# Nanobody variants against a clostridial ASCH domain

The nanobody covers a surface of the ASCH domain protein from Clostridia where strands, loops and helices meet. Aromatic and aliphatic side chains lie there among basic residues and a helical stretch of glutamates.

Target sequence: MLHEMSLFSGPFEQIKSGGKTIEVRLNDSKRQKVHPGDVIRFFKLPERREILLVRVVGRCEFASFAELYATAPPAAFGGTSAEQLLAETYEIYTPEQERQYGALGLQITLLPPA

Starting nanobody: QVQLVESGGGLVQAGGSLRLSCAASGRTSSIFLVGWFRQAPGKERESVAAIIWRGGRTHYADSVKGRFTISRDNSKNTVYLQMNSLKPEDTAVYYCAALLDYGSDSSSDYDYWGQGTQVTVSS

The predicted pose of the binder on its target:
């Protein structure tokens, strides 16, 4: 299955370089459809012209983003600290959404360009 | 549904300033990102600036850094583009666009677009 998502330039470049191996999202109804073996096409924000392809190799659900970010070094998520990652996450998602849906970690591996 | 209406365009002399507004209405609580784009005749549409709706983090094209500022008034559901030190090459129709979902199925494009507002910078 192919899924399409947006990604800011920092995390995008970190996946491209191999540093970021875990993608973090709200586990909303759309993300609940993403399973190991699926492919994600990321579009680099804000232009949405440059793309990356990744394969999902693992999936883990957590009650909170704080629990998720405690599972691996910050670099695996494309960040420098759990505090920075949390602050940036809460720019996108609300605490109410987090309580309703929970946090999702997707382990990913870079695919060759299509 | 989200509607976007741009305003504030016009004719200005080089070196001058304009402030564009993008008023959002409808289900605005679902907006993730608002971007300003521009398209000059015979050119491809290009990103100018973007702002995360909730957190306010901003992004700028290299060609406008230091001259343009994107901002949001939380109380008015309005995004602004302050354009200073305008140059003739900034002449274009300016569009605002909204992306509702960090992983939208409308894969290669933003979900909603305004009608555009003309900016003309005379030498």
């Amino acid at each position: 299955m192919l899924h399409e998502m947006s990604l800011f330039s920092g995390p995008f470049e970190q996946i491209k370089s191999g540093g970021k191996t875990i993608e973090v999202r709200l586990n909303d109804s759309k993300r609940q459809k993403v399973h190991p073996g699926d492919v994600i096409r990321f579009f680099k924000l804000p232009e949405r012209r440059e793309i990356l392809l990744v394969r999902v190799v693992g999936r883990c659900e957590f009650a909170s983003f704080a629990e998720l970010y405690a599972t691996a070094p910050p670099a695996a998520f494309g960040g420098t600290s759990a505090e920075q990652l949390l602050a940036e996450t809460y720019e996108i998602y609300t605490p109410e959404q987090e309580r309703q849906y929970g946090a999702l970690g997707l382990q990913i591996t870079l695919l060759p360009p299509a | 549904q989200v509607q976007l209406v741009e305003s504030g365009g016009g004719l200005v002399q080089a070196g001058g300033s304009l402030r564009l507004s993008c008023a959002a209405s409808g289900r605005t609580s679902s907006i993730f990102l608002v971007g300003w784009f521009r398209q000059a005749p015979g050119k491809e549409r290009e990103s100018v600036a973007a702002i995360i709706w909730r957190g306010g983090r901003t992004h700028y094209a290299d060609s406008v850094k230091g001259r343009f500022t994107i901002s949001r008034d939380n109380s008015k559901n309005t995004v602004y583009l302050q354009m200073n030190s305008l140059k003739p090459e900034d002449t274009a129709v300016y569009y605002c666009a909204a992306l509702l979902d960090y992983g939208s199925d409308s894969s290669s494009d933003y979900d909603y677009w305004g009608q555009g507002t003309q900016v003309t910078v005379s030498s």

All structures and outcomes here come from computer prediction, with nothing measured at the bench. Numbering runs sequentially along each chain and follows no antibody scheme. Each variant is built on and compared with the reference, the best design up to that point.

## 1. Position 110

Y to N at position 110 replaces a CDR3 ring that lies against target R48 and hydrogen-bonds to the backbone of target P46. The replacement is predicted to impair binding. N110 makes no lasting contact, probably because it is too short to reach that loop.

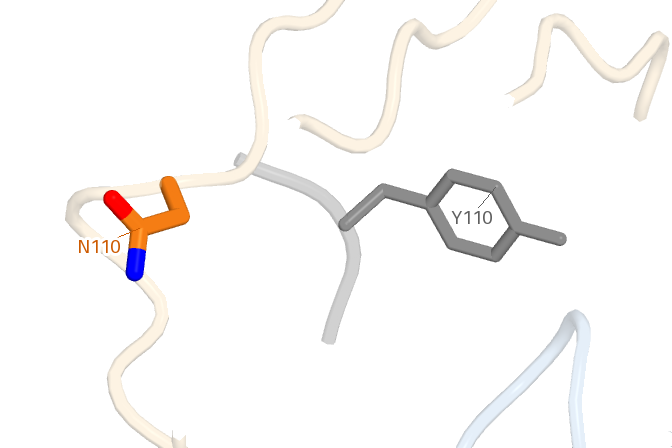
Y to N at position 110, with the old binder overlaid on the new pose and no target residue near enough to draw; close-ups show old side chains gray, new ones orange and target residues blue. Throughout, dashed lines are the polar contacts of just the one model drawn; the text goes by what most predictions agree on, which may be fewer bonds.

## 2. Position 108

S to Q at position 108 lengthens a CDR3 residue resting on target F43. Predicted affinity is essentially unchanged, and the reference stays. Q108 only brushes target R48, so the F43 contact seems dispensable.

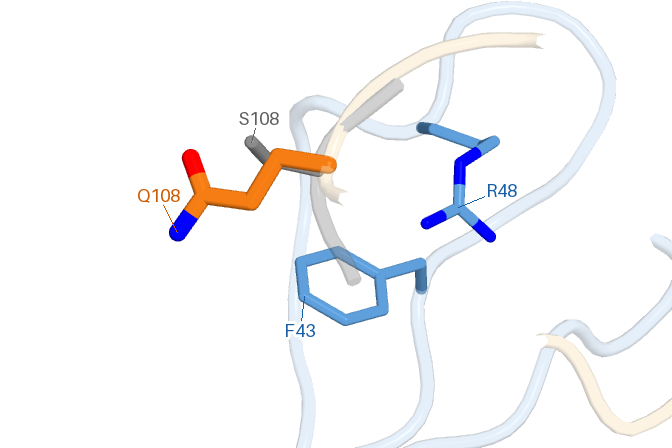
S to Q at position 108, with target F43 and R48.

## 3. Position 50

A to D at position 50 adds a charge in CDR2, where the alanine grazes target P46. The modelled interface improves, and this variant becomes the reference. D50 also only grazes P46, while binder S47 now packs against it. The contacts do not clearly explain the gain.

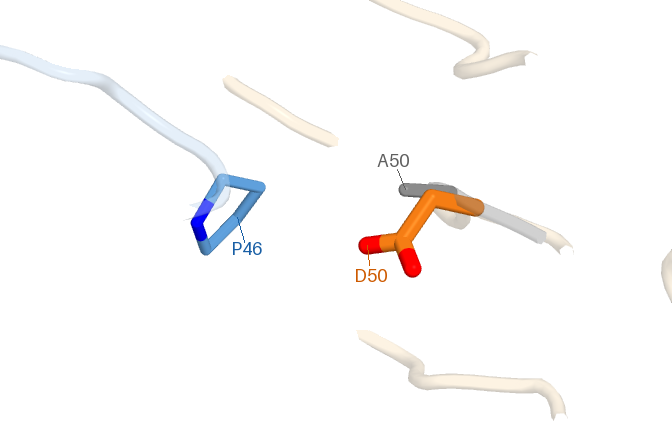
A to D at position 50, with target P46.

## 4. Positions 50 and 99

D to E at position 50 accompanies L to Q at position 99 in CDR3. The old residues lightly touch the target, D50 at P46 and L99 at S6 and L45. Predicted affinity decreases sharply. E50 gains a salt bridge to target R48, which Q99 skims, but the framework loses its bonds to target R49. Either replacement could be responsible.

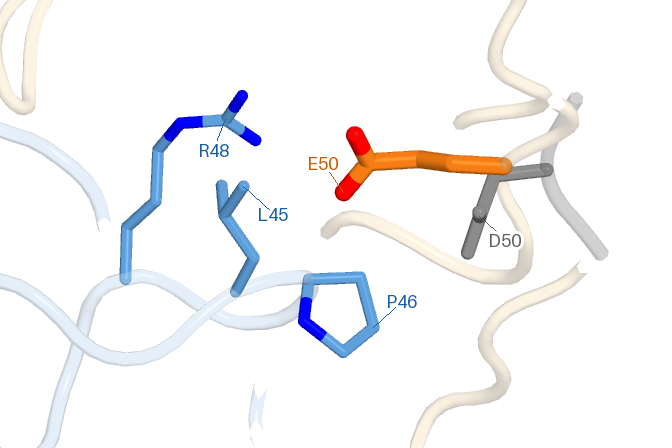
D to E at position 50, with target L45, P46 and R48.

## 5. Position 59

H to L at position 59 changes a CDR2 residue at the fringe of target P46. The variant comes out far behind in the prediction. L59 packs against target F8, while binder Y102 loses its backbone hydrogen bond to target R25. The added hydrophobic contact may shift CDR3 out of place.

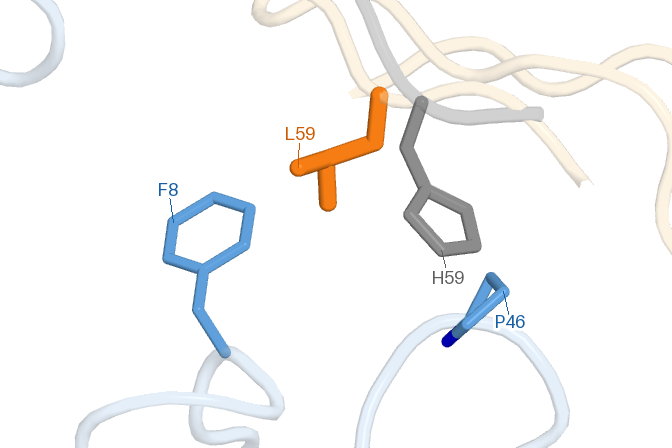
H to L at position 59, with target F8 and P46.

## 6. Position 103

G to P at position 103 alters a CDR3 residue whose backbone hydrogen-bonds to target R31. This is predicted to be highly damaging. P103 lacks that bond and just reaches target K30. Proline probably forbids a loop shape that glycine allows.

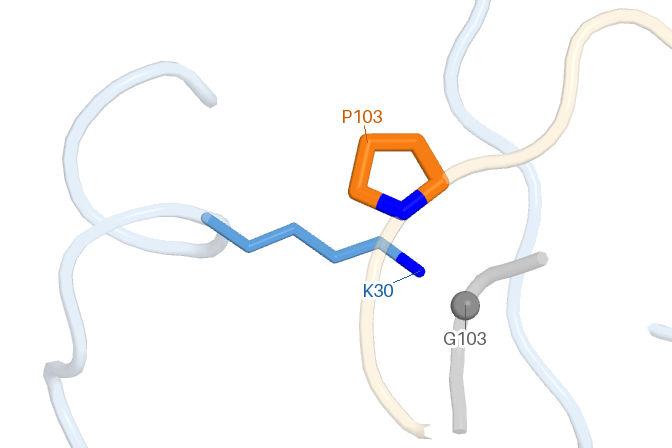
G to P at position 103, with target K30 and the old binder overlaid on the new pose.

## 7. Position 102

Y to G at position 102 removes a CDR3 ring nestled among target S6, L7, F8, R25 and I92. Its backbone bonds to S6 and R25. The modelled interface deteriorates severely. G102 merely brushes target R31, and framework bonds to target E47 and R49 vanish too, suggesting that the tyrosine anchors the whole pose.

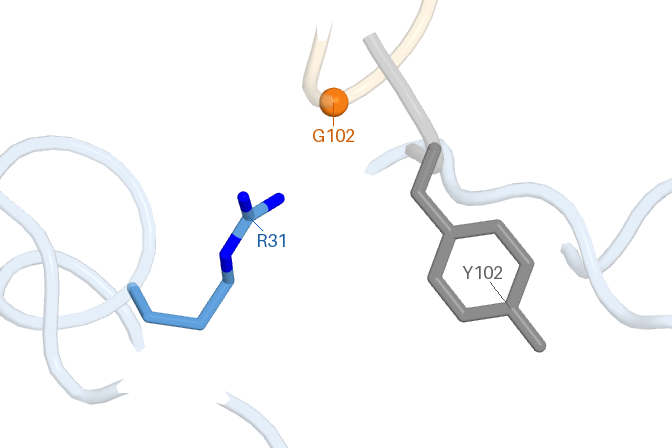
Y to G at position 102, with target R31.

## 8. Positions 57 and 59

R to K at position 57 joins H to D at position 59, both in CDR2. R57 forms salt bridges with target E88 and E91, while H59 grazes target P46. The pair is predicted to impair binding. K57 still touches E91 but makes neither bridge, and D59 skims target S9. The lost charge pairing is a plausible cause, though the replacements are not separated.

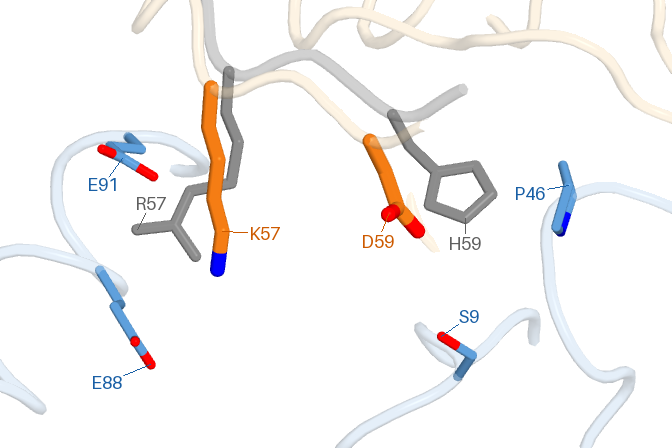
R to K at position 57 and H to D at position 59, with target S9, P46, E88 and E91.

## 9. Position 33

L to I at position 33 reshapes a CDR1 side chain lying against target L45. Predicted affinity decreases. I33 contacts target F8 instead, and its branch near the backbone may fit this hydrophobic patch less well.

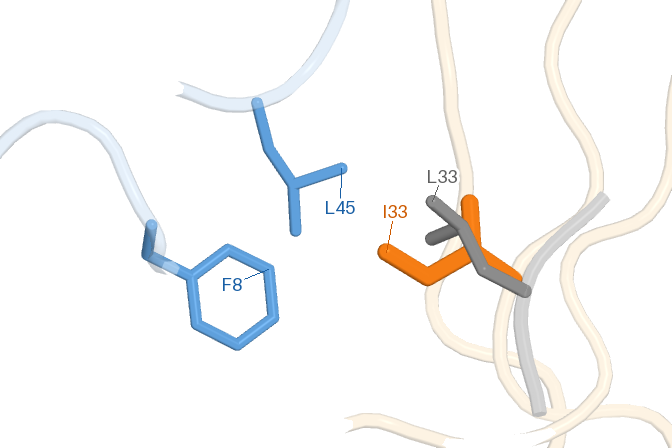
L to I at position 33, with target F8 and L45.

## 10. Positions 105 and 107

D to F at position 105 comes with S to R at position 107 in CDR3. D105 lightly touches target E4 and K30, and the S107 backbone hydrogen-bonds to target R48. The variant falls behind in the prediction. Both new residues make only glancing contacts, and the bond is lost. Together they make the loop more positive, which may suit these basic neighbours poorly.

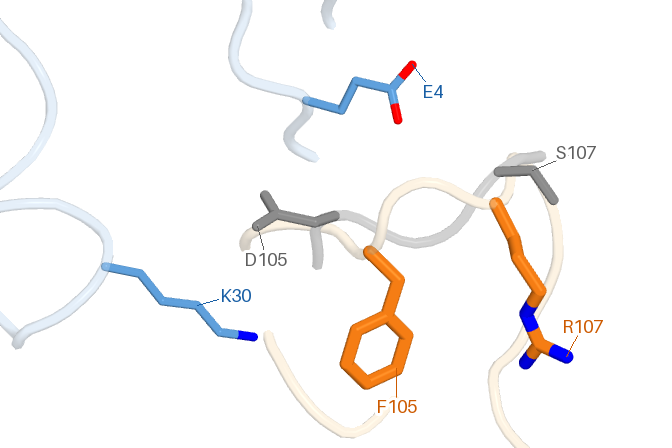
D to F at position 105 and S to R at position 107, with target E4 and K30.

## 11. Position 101

D to P at position 101 replaces a CDR3 acid that forms salt bridges with target K30 and R31, close to the like-charged target D28. The replacement is predicted to impair binding greatly. No reliable pose emerges, so lost charge and a constrained backbone both remain possible causes.

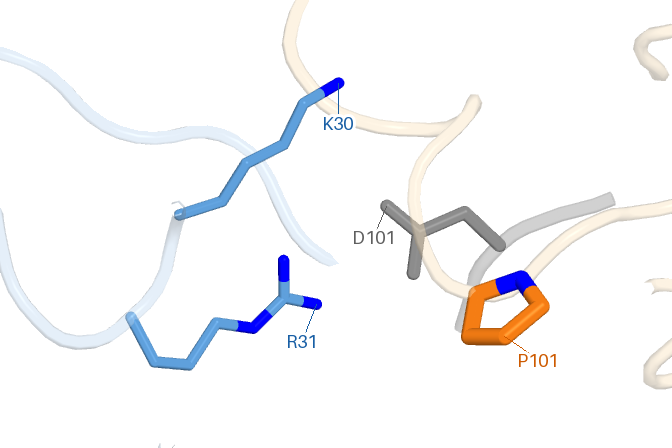
D to P at position 101, with target K30 and R31.

## 12. Positions 103 and 106

G to N at position 103 is paired with S to Y at position 106. G103 has its backbone bond to target R31, and S106 skims target E4, F43 and R48. Predicted affinity drops steeply. N103 keeps that bond and adds others to target R25, D28 and Y93, while Y106 hardly engages. Binder D101 loses its bridge to target K30, so the added bulk may distort CDR3.

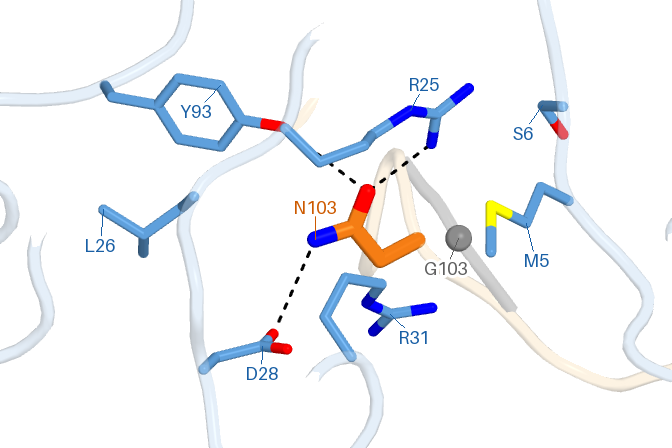
G to N at position 103, with target residues including R25, D28, R31 and Y93.

## 13. Positions 54 and 55

R to L at position 54 and G to T at position 55 change adjacent CDR2 residues. R54 rests on target T94, and G55 grazes target E91. The combination is predicted to be advantageous and becomes the reference. L54 makes little contact, but T55 hydrogen-bonds to the E91 backbone and packs against target E91, I92 and Y93. Binder I52 and L99 also settle against target I92 and L45, respectively. Closer packing probably helps, although neither replacement is tested alone.

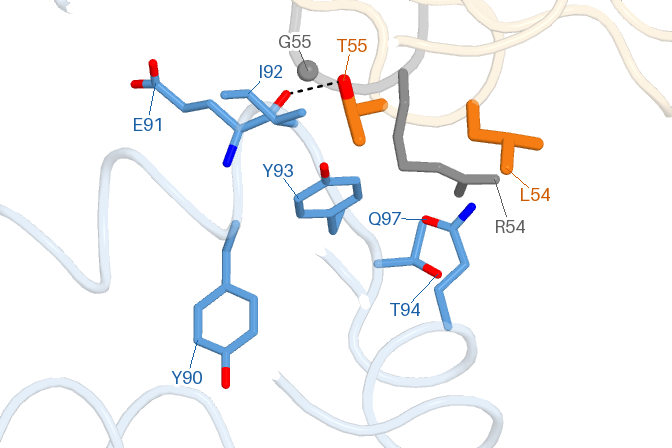
R to L at position 54 and G to T at position 55, with target Y90 through T94 and Q97.

## 14. Positions 99 and 101

L to T at position 99 and D to G at position 101 replace CDR3 residues that pack against target L45 and form a salt bridge with target K30, respectively. The variant comes out far behind in the prediction. Its pose is too uncertain to interpret, though losing the acid again accompanies a large setback.

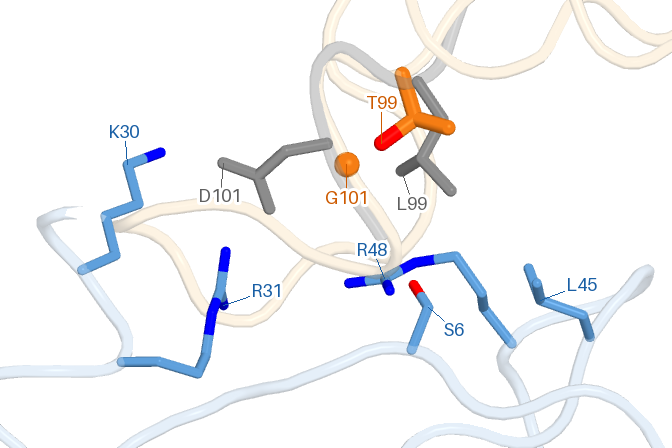
L to T at position 99 and D to G at position 101, overlaid on the earlier pose, with target residues including K30, R31 and L45.

## 15. Positions 55 and 108

T to K at position 55 is combined with S to G at position 108. T55 sits against target E91, I92 and Y93, bonded to the E91 backbone, and S108 rests on target F43. The modelled interface deteriorates greatly. K55 retains only packing on E91, and G108 scarcely reaches the target. Since glutamine is tolerated at 108, lysine is the likelier cause, but glycine could also loosen CDR3.

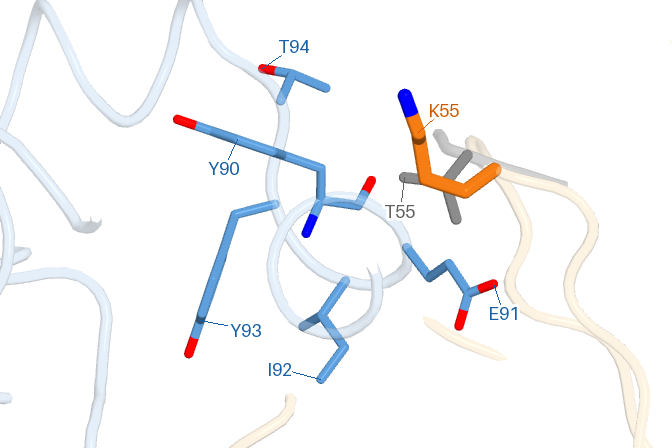
T to K at position 55, with target Y90 through T94.

## 16. Positions 102 and 106

Y to P at position 102 accompanies S to G at position 106. Y102 holds its site around target S6, F8 and R25, while S106 skims target E4, F43 and R48. These replacements are predicted to be damaging. P102 lies against target K30 instead, and the G106 backbone bonds to E4, which probably cannot make up for the missing ring.

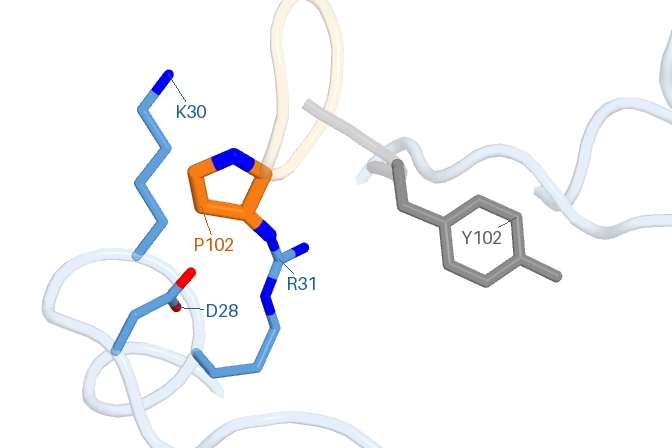
Y to P at position 102, with target D28, K30 and R31 and the old binder overlaid on the new pose.

## 17. Position 55

T to R at position 55 replaces the threonine bonded to the backbone of target E91 and packed against that stretch. Predicted affinity decreases. R55 keeps the packing and extends it to target T94, but bonds to the backbone of target Y90 instead. Binder L99 loses its packing on target L45. As with lysine, a long side chain may seat the loop less well.

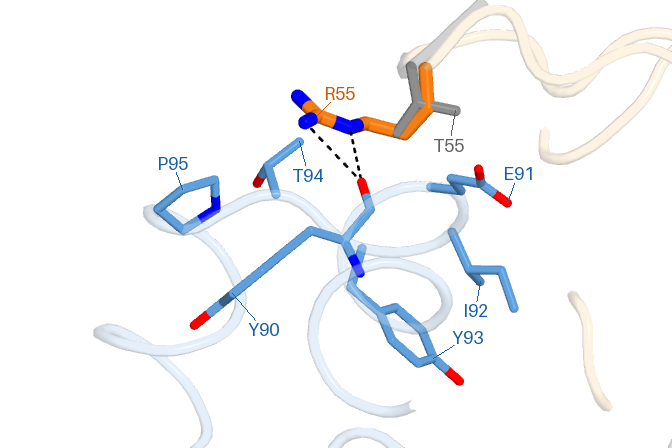
T to R at position 55, with target Y90 through P95.

## What the predictions favor

The best design is variant 13, carrying A to D at position 50, R to L at position 54 and G to T at position 55. Its modelled interface is confident, and its predicted binding is far better than that of the start.

Final nanobody: QVQLVESGGGLVQAGGSLRLSCAASGRTSSIFLVGWFRQAPGKERESVADIIWLTGRTHYADSVKGRFTISRDNSKNTVYLQMNSLKPEDTAVYYCAALLDYGSDSSSDYDYWGQGTQVTVSS

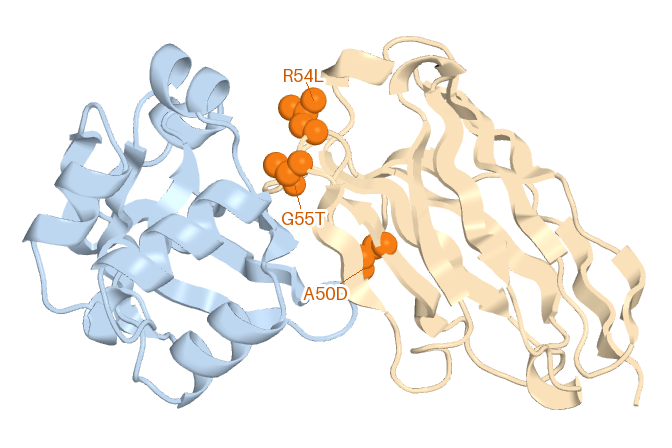
The final complex, with the target pale blue, the binder pale orange and side chains that differ from the start as orange spheres.

The predictions favor a CDR3 with an aromatic anchor, Y102, beside target S6, F8 and R25, flanked by acidic D101 facing target K30 and by a flexible G103. Binder Y110 and framework residues E44, R45 and S47 hold the target loop from P46 to R49.

Hydrophobic binder residues F32, L33, I52 and L99 cover target F8, L45 and I92. Near target E91, the models favor compact, hydrogen-bonding T55, tested together with L54, and the salt bridge from R57. Elsewhere in CDR2 they favor D50 and H59.

The changes to avoid are proline at binder positions 101 to 103, loss of either contacting CDR3 tyrosine, and long basic side chains at 55. New contacts alone are a poor guide, since several variants gain them and still fall behind in the prediction.